Tuning an antibody against a Mycolicibacterium DNA ligase

The target was an ATP-dependent DNA ligase from Mycolicibacterium, or possibly just one domain of it. The binding site took in a turn between two strands, a stretch of strand near the N-terminus, and a short helix leading into the C-terminal tail.

The target sequence: MRATTEAVIVGAFAGHRGEVGTLVLAAHDEAGQLVLLGQVGTGFSGAERRRLATLLAGTEVSAPPVAVGASMSGVQWFKPRYVGEVAYREYHAGKGLRHASWKGLRSEPASGVCLPRDAGAAPG

The starting binder, an antibody Fv: VH: QVQLQQSGPELVRPGASVKISCKASGYTFTKYAMNWVKQRPGQGLEWIGWIAPYSDDTKYNEKFKGKATLTVDKSSSTAFMQLSSLTSEDSAVYFCATLLSDMREYWGQGTTVTVSS VL: DIVMTQAAFSNPVTLGTSASISCRSSKSLDDSNYPTSLYWYLQRPGQSPQLLIYRISNRASGVPDRFSGSGSGTDFALRISRVEAEDVGVYYCGQRLRMSITFGTGTKLELK

Here is the predicted structure of the unmutated complex.
Amino acid sequence: MRATTEAVIVGAFAGHRGEVGTLVLAAHDEAGQLVLLGQVGTGFSGAERRRLATLLAGTEVSAPPVAVGASMSGVQWFKPRYVGEVAYREYHAGKGLRHASWKGLRSEPASGVCLPRDAGAAPG
Amino acid sequence: QVQLQQSGPELVRPGASVKISCKASGYTFTKYAMNWVKQRPGQGLEWIGWIAPYSDDTKYNEKFKGKATLTVDKSSSTAFMQLSSLTSEDSAVYFCATLLSDMREYWGQGTTVTVSS
Amino acid sequence: DIVMTQAAFSNPVTLGTSASISCRSSKSLDDSNYPTSLYWYLQRPGQSPQLLIYRISNRASGVPDRFSGSGSGTDFALRISRVEAEDVGVYYCGQRLRMSITFGTGTKLELK
Repeated sequence: MRATTEAVIVGAFAGHRGEVGTLVLAAHDEAGQLVLLGQVGTGFSGAERRRLATLLAGTEVSAPPVAVGASMSGVQWFKPRYVGEVAYREYHAGKGLRHASWKGLRSEPASGVCLPRDAGAAPG
Repeated sequence: QVQLQQSGPELVRPGASVKISCKASGYTFTKYAMNWVKQRPGQGLEWIGWIAPYSDDTKYNEKFKGKATLTVDKSSSTAFMQLSSLTSEDSAVYFCATLLSDMREYWGQGTTVTVSS
Repeated sequence: DIVMTQAAFSNPVTLGTSASISCRSSKSLDDSNYPTSLYWYLQRPGQSPQLLIYRISNRASGVPDRFSGSGSGTDFALRISRVEAEDVGVYYCGQRLRMSITFGTGTKLELK
């Protein structure tokens, strides 16, 4: 069984007409800072991609709500409001989620979404 | 140097409201959540809630929903907590606190609220 | 709905000896996907609380190495080797879950 984590949707790449492409995800660190968690490009139906495009359209913002280091070309950014669940293999701070797959929207508040265990961190 | 400076003591009557402040300096106020904590005389710590200045998002301990309201003024780097419908149970010291990314945590000096008839 | 329980008082200790303070949670804090966010705080008389330990066993900046934390599941402990007079105060454990904080009931450390 792969691990799962909740994630805040903060951006999306364009997909087919009326659909989102790959989602850009974030979560909170212990200081309550919203930080980049990773990307997820698989695990969506076409209908779900269209539903997400409609849902997120009302929350567009011009600047990323997280630090992204280098410019991410082609990303539409959103207010950190909506939460989904993703399956993944590992999370590495600074690198993101590995092998992420979308599992659907969740009703959890974005304010409670925290970073999962960093696979690269030393124990303790 | 990082500092959280809280407003002075408040003596208030039952049924009134009070708003206390926590002015932050020495770090980027908008990057980190501000927590509020209650401590009754001779008793332990209770978490009230937090506010994220970057998104105006809040989270409250269920016990304090309807009692406490958290706000910020980003231009002055100041967090506020309003307590409403005060009773003797609200007499306490109230702290603001923030944890920064380097795992250093800072606390205000506390604000004493005394609810007295 | 996690309750964090501590004994209200420590056994009084002699300066220079060791003390141990326990914290018990009503449910296991272990999680396969998320680190256990069990914290320890000291509140000296008349002062604001001070973070000592984060994530069970990591000392906060400036905290002497005579403070150490341990535990898992429902049982956690703070150990203080070579207790000094400045260590007198109330010690709280605290757990962060979905950014919410639950404090323990507090343990007062006293000197003989």

Every structure and effect on binding here is a model's best guess, and none was measured. Numbering runs sequentially along each chain and follows no antibody scheme. Binder residues carry a VH or VL label, and unlabelled residues belong to the target. Each variant was made from the best design so far, the incumbent, and compared with it.

The first variant was VH M103L + VL Y34R. The methionine, in CDR-H3, rested against E30. The tyrosine, in CDR-L1, hydrogen-bonded to T5, lay against L115 and P116, and held R117 through its backbone. Carrying both replacements, the binder was predicted to attach far less firmly, and it could not be placed reliably on the target. Losing the well-connected ring was a plausible cause, though either change could have contributed.

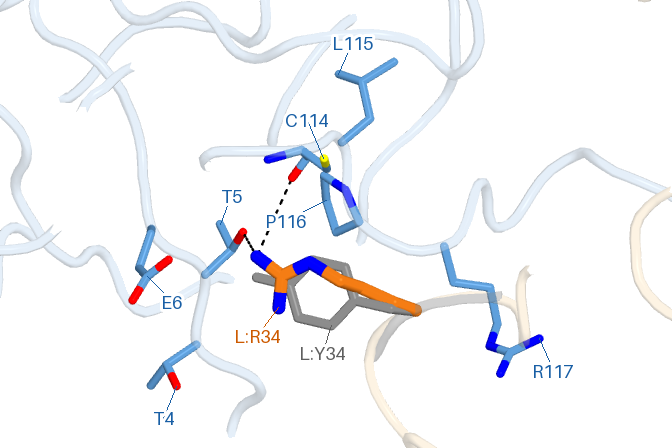
VL Y34R, with the old side chain in gray, the new one in orange, and target residues including T5, L115, P116 and R117 in blue. In every panel, a dashed line is a polar contact in that particular model; the discussion ignores those that don't recur across predictions.

VH Y54H changed a CDR-H2 tyrosine that hydrogen-bonded to H28 and the G32 backbone and touched L34. With histidine in place, the modelled binder held the target about as before, and the incumbent stayed. The histidine made no lasting contact, but VH S101 gained hydrogen bonds to D29 and Q33, as did VL R98 to the G32-distant backbone of G112. These gains may have offset the loss.

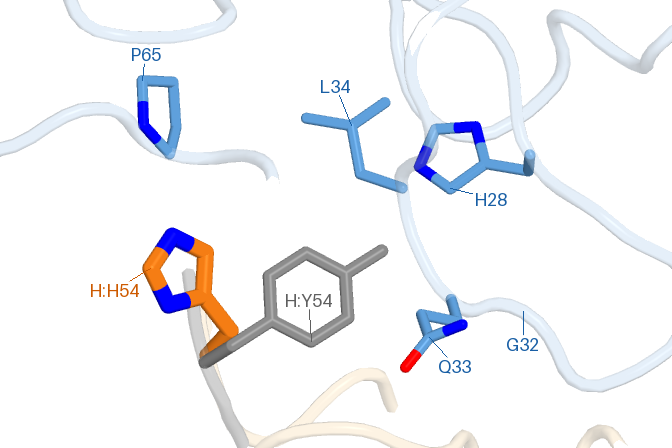
VH Y54H beside target H28, G32, Q33 and L34.

VH Y54D + VH L99E replaced the same tyrosine along with a CDR-H3 leucine that sat against E30 and A31. This variant was expected to bind far less tightly than the incumbent. No dependable complex emerged, but new negative charges near a turn containing D29 and E30 would probably be repelled.

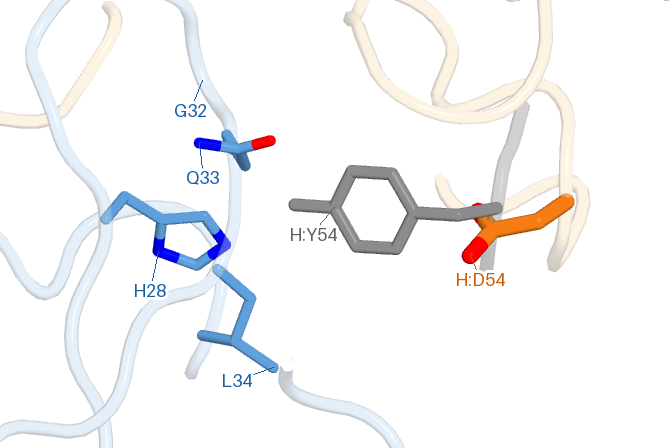
VH Y54D overlaid on the incumbent's pose, with target H28, G32, Q33 and L34.

VL R55N replaced the CDR-L2 arginine that lay against E30 and formed a salt bridge with it. When binding was computed, the replacement hurt. Asparagine only grazed E30, and the backbone hydrogen bond from VH A33 to A31 vanished, although VL M99 picked up G32. A short, neutral side chain apparently could not secure the acidic turn as arginine had.

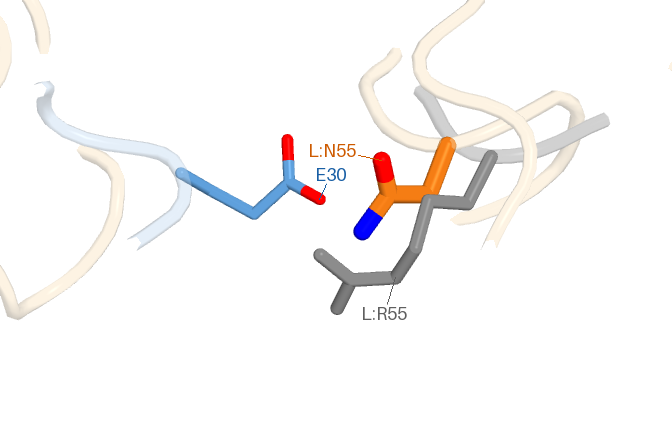
VL R55N next to target E30.

VH Y54S + VL N33D altered the tyrosine facing H28, G32 and L34, plus a CDR-L1 asparagine that hydrogen-bonded to the T4 backbone and paired backbone to backbone with R117. The predicted verdict was greatly reduced binding, with no trustworthy placement. Serine may have been too short to reach the tyrosine's partners, and aspartate lacks asparagine's side-chain hydrogen bond donor, but the effects could not be separated.

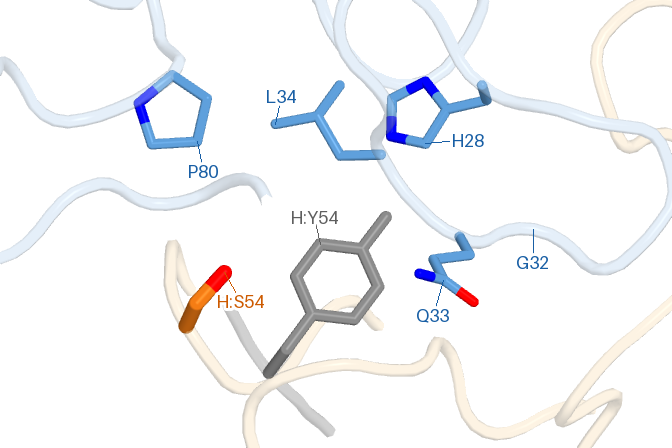
VH Y54S with target H28, G32, L34 and P80.

VL R98Y exchanged a CDR-L3 arginine that formed a salt bridge with E6 and touched G112. With this replacement applied, predicted binding went down sharply, and the binder's position became uncertain. Tyrosine offers bulk without positive charge, so the lost pairing with E6 was the likely reason.

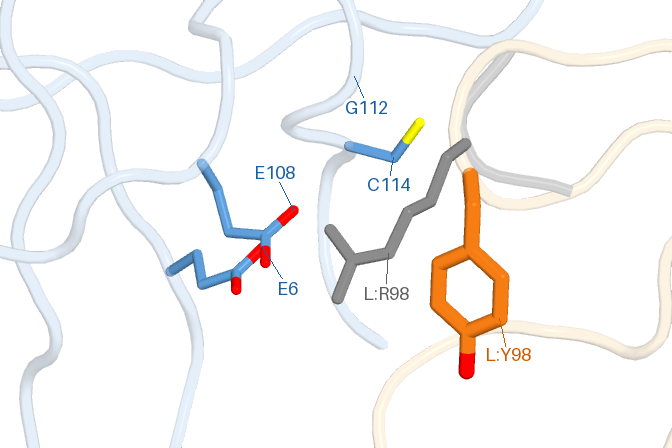
VL R98Y superimposed on the incumbent's pose, near target E6, E108, G112 and C114.

VL Y34R + VL S100P combined a change to the tyrosine spanning T5 and L115 to R117 with one at a CDR-L3 serine that had no consistent target contact. Carrying this pair, the binder was expected to attach less firmly. The complex was too uncertain to read contacts from. The missing ring was again a suspect, although proline could also have reshaped its own loop.

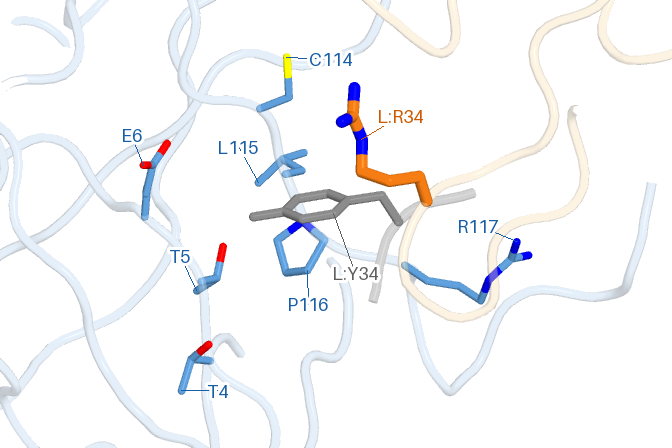
VL Y34R among target T4 to E6 and C114 to R117.

In VH K31Y + VH M103A, the original CDR-H1 lysine only brushed Q33, while the methionine leaned on E30. Once both were replaced, the binder was predicted to hold the target much more loosely and had no well-defined position. Alanine may have left a gap beside E30, or tyrosine may have crowded the edge of the turn.

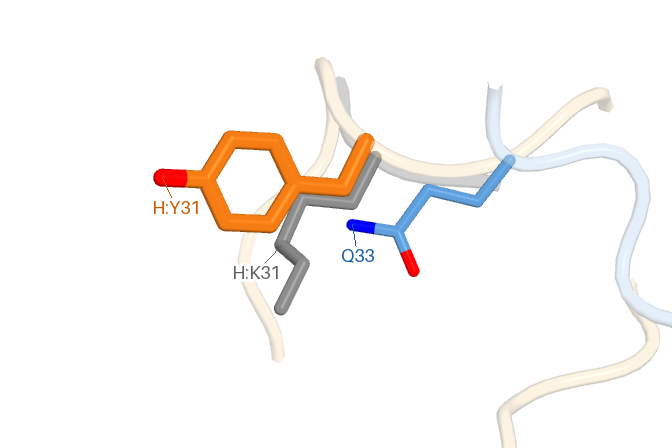
VH K31Y beside target Q33.

VL N33E + VL Y34D changed neighbouring CDR-L1 residues that together engaged T4, T5 and L115 to R117. The variant was expected to bind far less tightly than the incumbent, and no reliable arrangement was found. It probably suffered from removing an aromatic surface while placing acids close to E6, despite the positive R117 nearby.

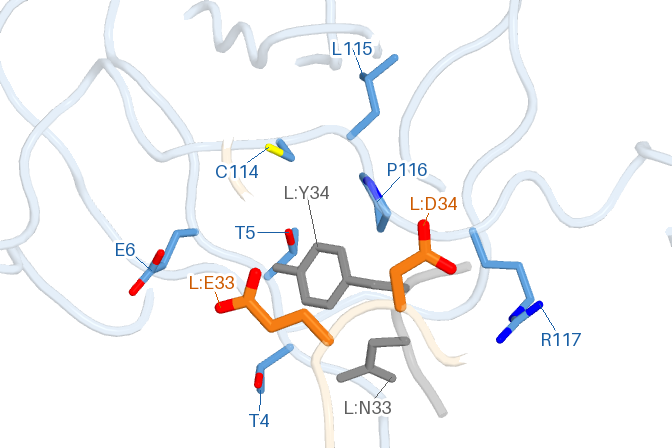
VL N33E + VL Y34D laid over the incumbent's pose, with target T4 to E6 and C114 to R117.

VL N33P replaced only the asparagine that bonded to the backbones of T4 and R117. In the computed evaluation this helped binding, and the variant became the incumbent. Proline nestled against Y88 and P116 and kept the backbone bond to R117. Next door, VL Y34 gained contact with C114 and a hydrogen bond to the E6 backbone, while VL D31 lost its bond to R117. The rigid, nonpolar ring may have both added packing and seated the tyrosine better.

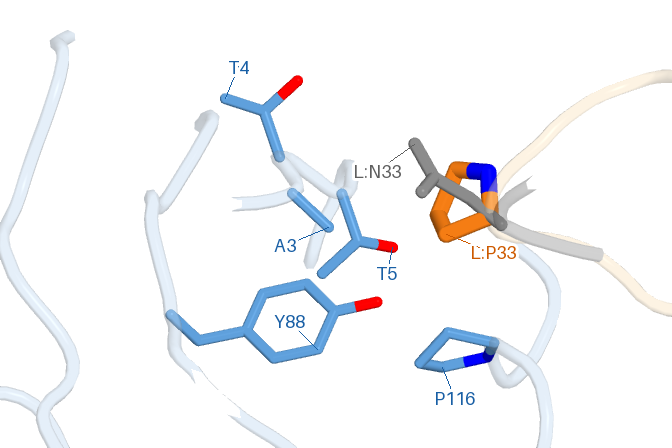
VL N33P with target T4, T5, Y88 and P116.

VL Y34R was then tried alone on the proline-bearing incumbent, where the tyrosine bonded to T5, E6 and R117 and covered C114, L115 and P116. The modelled verdict was reduced binding. Arginine retained only the contact with C114. This isolated comparison suggested that a flexible, charged chain was a poor substitute for a flat ring whose hydroxyl could also reach the neighbouring strand.

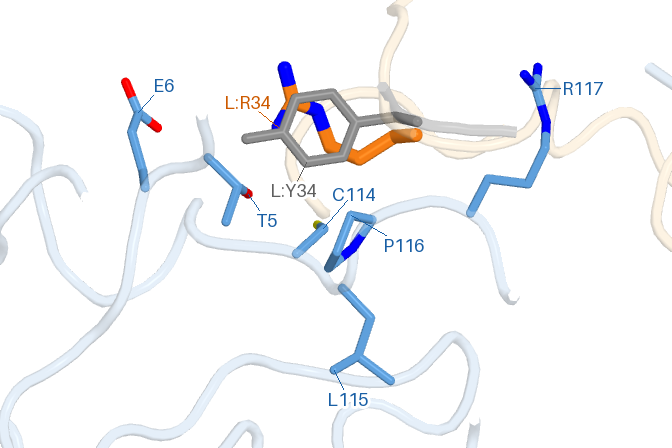
VL Y34R against target T5, E6 and C114 to R117.

VH A52L + VL T36I enlarged a CDR-H2 alanine with no stable target contact and replaced a CDR-L1 threonine that just skimmed R117. With both applied, predicted binding went up, and both were carried forward. The leucine reached G32 and S111, while the isoleucine made no persistent contact. VH K31 gained a backbone bond to Q33, VH S101 bonded to D29, and VL R98 met C114. Meanwhile VH Y54 lost its bond to G32, and VL M99 left C114. Leucine filling the space between turn and helix was the simplest explanation, but it was never tested alone.

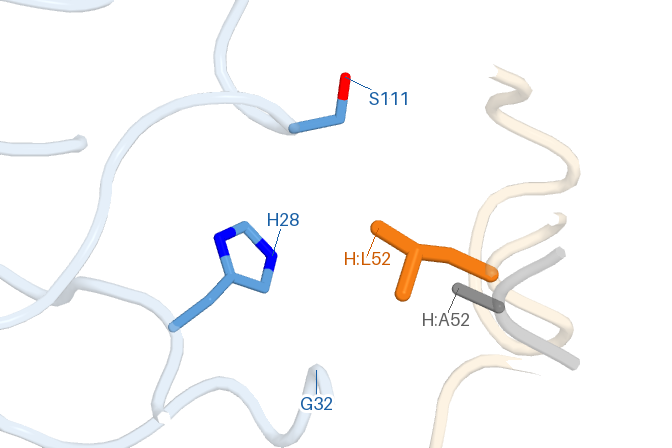
VH A52L with target H28, G32 and S111.

VH Y32W replaced a CDR-H1 tyrosine that lay against A31 and Q33 in the new incumbent. Carrying tryptophan, the binder was predicted to attach far less firmly and could not be positioned with confidence. The larger ring may not have fitted against the turn.

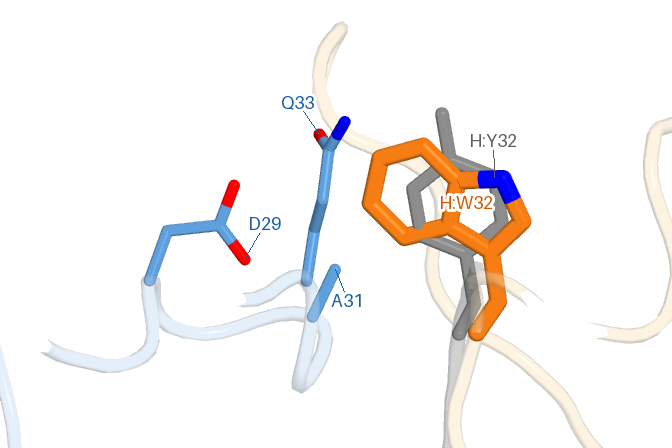
VH Y32W overlaid on the incumbent's pose, beside target D29, A31 and Q33.

VH Y32M + VH S101D changed that tyrosine together with the CDR-H3 serine that hydrogen-bonded to D29 and Q33. Once these were introduced, modelled binding became much looser, with no clear docking position. Aspartate facing D29 would be expected to repel it, and methionine lacks the flat face of a ring. Either or both could have been responsible.

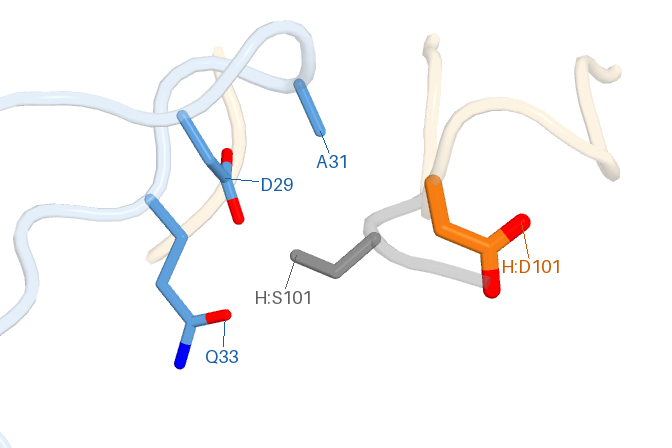
VH S101D placed on the incumbent's pose, with target D29, A31 and Q33.

VH Y32K put lysine in place of the same tyrosine over A31 and Q33. This variant was expected to bind far less tightly than the incumbent, and its placement was unresolved. Even with D29 nearby, a positive charge did not compensate. Taken with tryptophan and, less directly, methionine, this pointed to a need for tyrosine's particular size and shape.

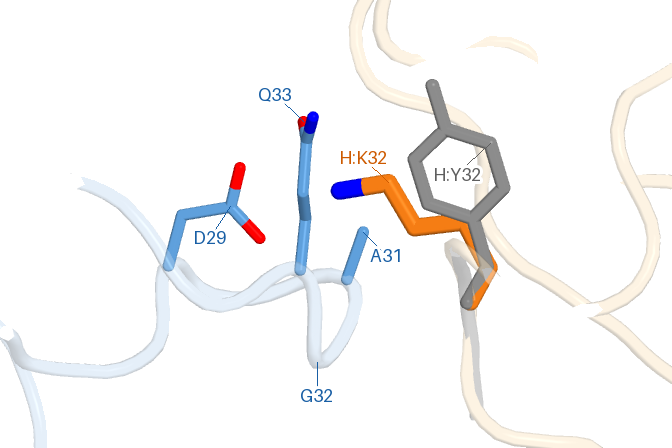
VH Y32K superimposed on the incumbent's pose, near target D29, A31, G32 and Q33.

VH L99F swapped the leucine touching E30 and A31 for an aromatic residue. When evaluated, it badly hurt predicted binding and left no dependable complex. Both side chains are hydrophobic, so the trouble was probably fitting a broad, rigid ring where a compact, branched chain had been.

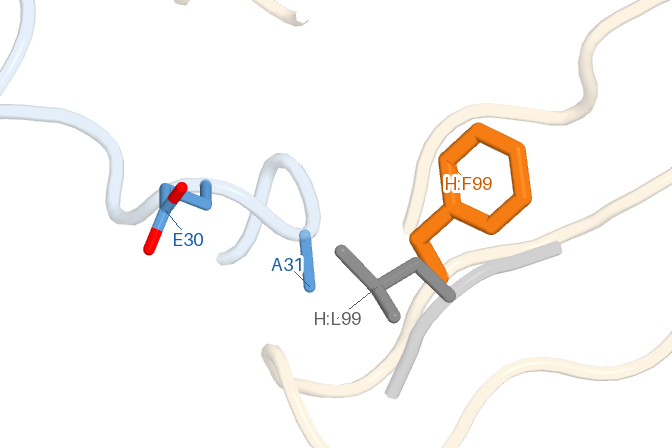
VH L99F laid over the incumbent's pose, with target E30 and A31.

VL P33K + VL L97Y replaced the proline, which now touched P116 and shared a backbone bond with R117, and a CDR-L3 leucine with no regular target contact. The computed verdict was improved binding, making this the incumbent. Lysine hydrogen-bonded to both the side chain and backbone of T4, while the tyrosine found no steady partner on the target. VH D57 gained a hydrogen bond to S111, VH M103 regained contact with E30, and the VL L29 backbone bonded to R117, though VH K31 lost its bond to Q33. Lysine's reach may have outweighed proline's packing, but an indirect contribution from the tyrosine could not be excluded.

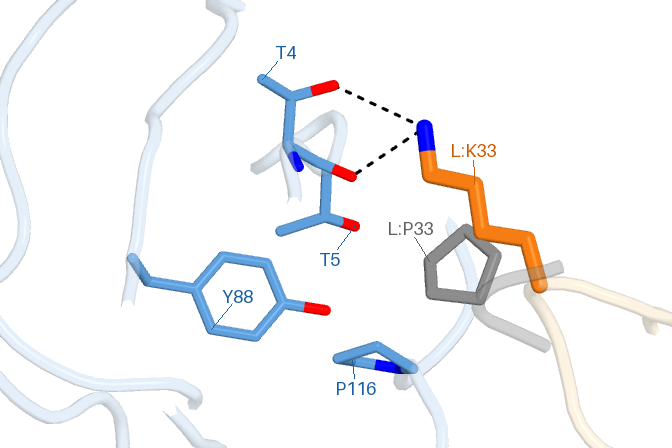
VL P33K with target T4, T5, Y88 and P116.

The best design overall was therefore VH A52L + VL N33K + VL T36I + VL L97Y relative to the start. It was predicted to bind far better than the starting antibody, and its interface was modelled with confidence.

Its sequence: VH: QVQLQQSGPELVRPGASVKISCKASGYTFTKYAMNWVKQRPGQGLEWIGWILPYSDDTKYNEKFKGKATLTVDKSSSTAFMQLSSLTSEDSAVYFCATLLSDMREYWGQGTTVTVSS VL: DIVMTQAAFSNPVTLGTSASISCRSSKSLDDSKYPISLYWYLQRPGQSPQLLIYRISNRASGVPDRFSGSGSGTDFALRISRVEAEDVGVYYCGQRYRMSITFGTGTKLELK

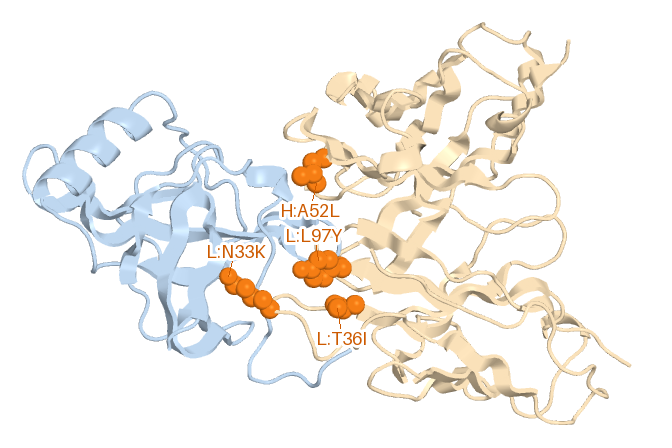
The whole final complex, with the target in pale blue, the binder in pale orange, and side chains that differ from the start as orange spheres.

The predictions favored a binder that fitted closely around the turn from D29 to Q33. That meant tyrosine at VH 32 and leucine at VH 99, accompanied by a backbone bond from VH A33 and a small, neutral hydrogen-bonding residue at VH 101. Leucine at VH 52, introduced as part of a pair, spanned the space between this turn and S111. VH 54 tolerated histidine as well as tyrosine.

On the light chain, the predictions favored arginines at VL 55 and VL 98 to pair with E30 and E6, and tyrosine at VL 34 to link T5 with C114 to P116. VL 33 offered more freedom, accepting proline for packing or, alongside VL L97Y, lysine for hydrogen bonds to T4. The changes to avoid were removing either salt bridge, replacing the tyrosines at VH 32 or VL 34, and putting larger rings against the turn. Every variant that added an acidic residue also fared far worse, and although each carried two replacements, the pattern suggested keeping new negative charge away from D29, E30 and E6.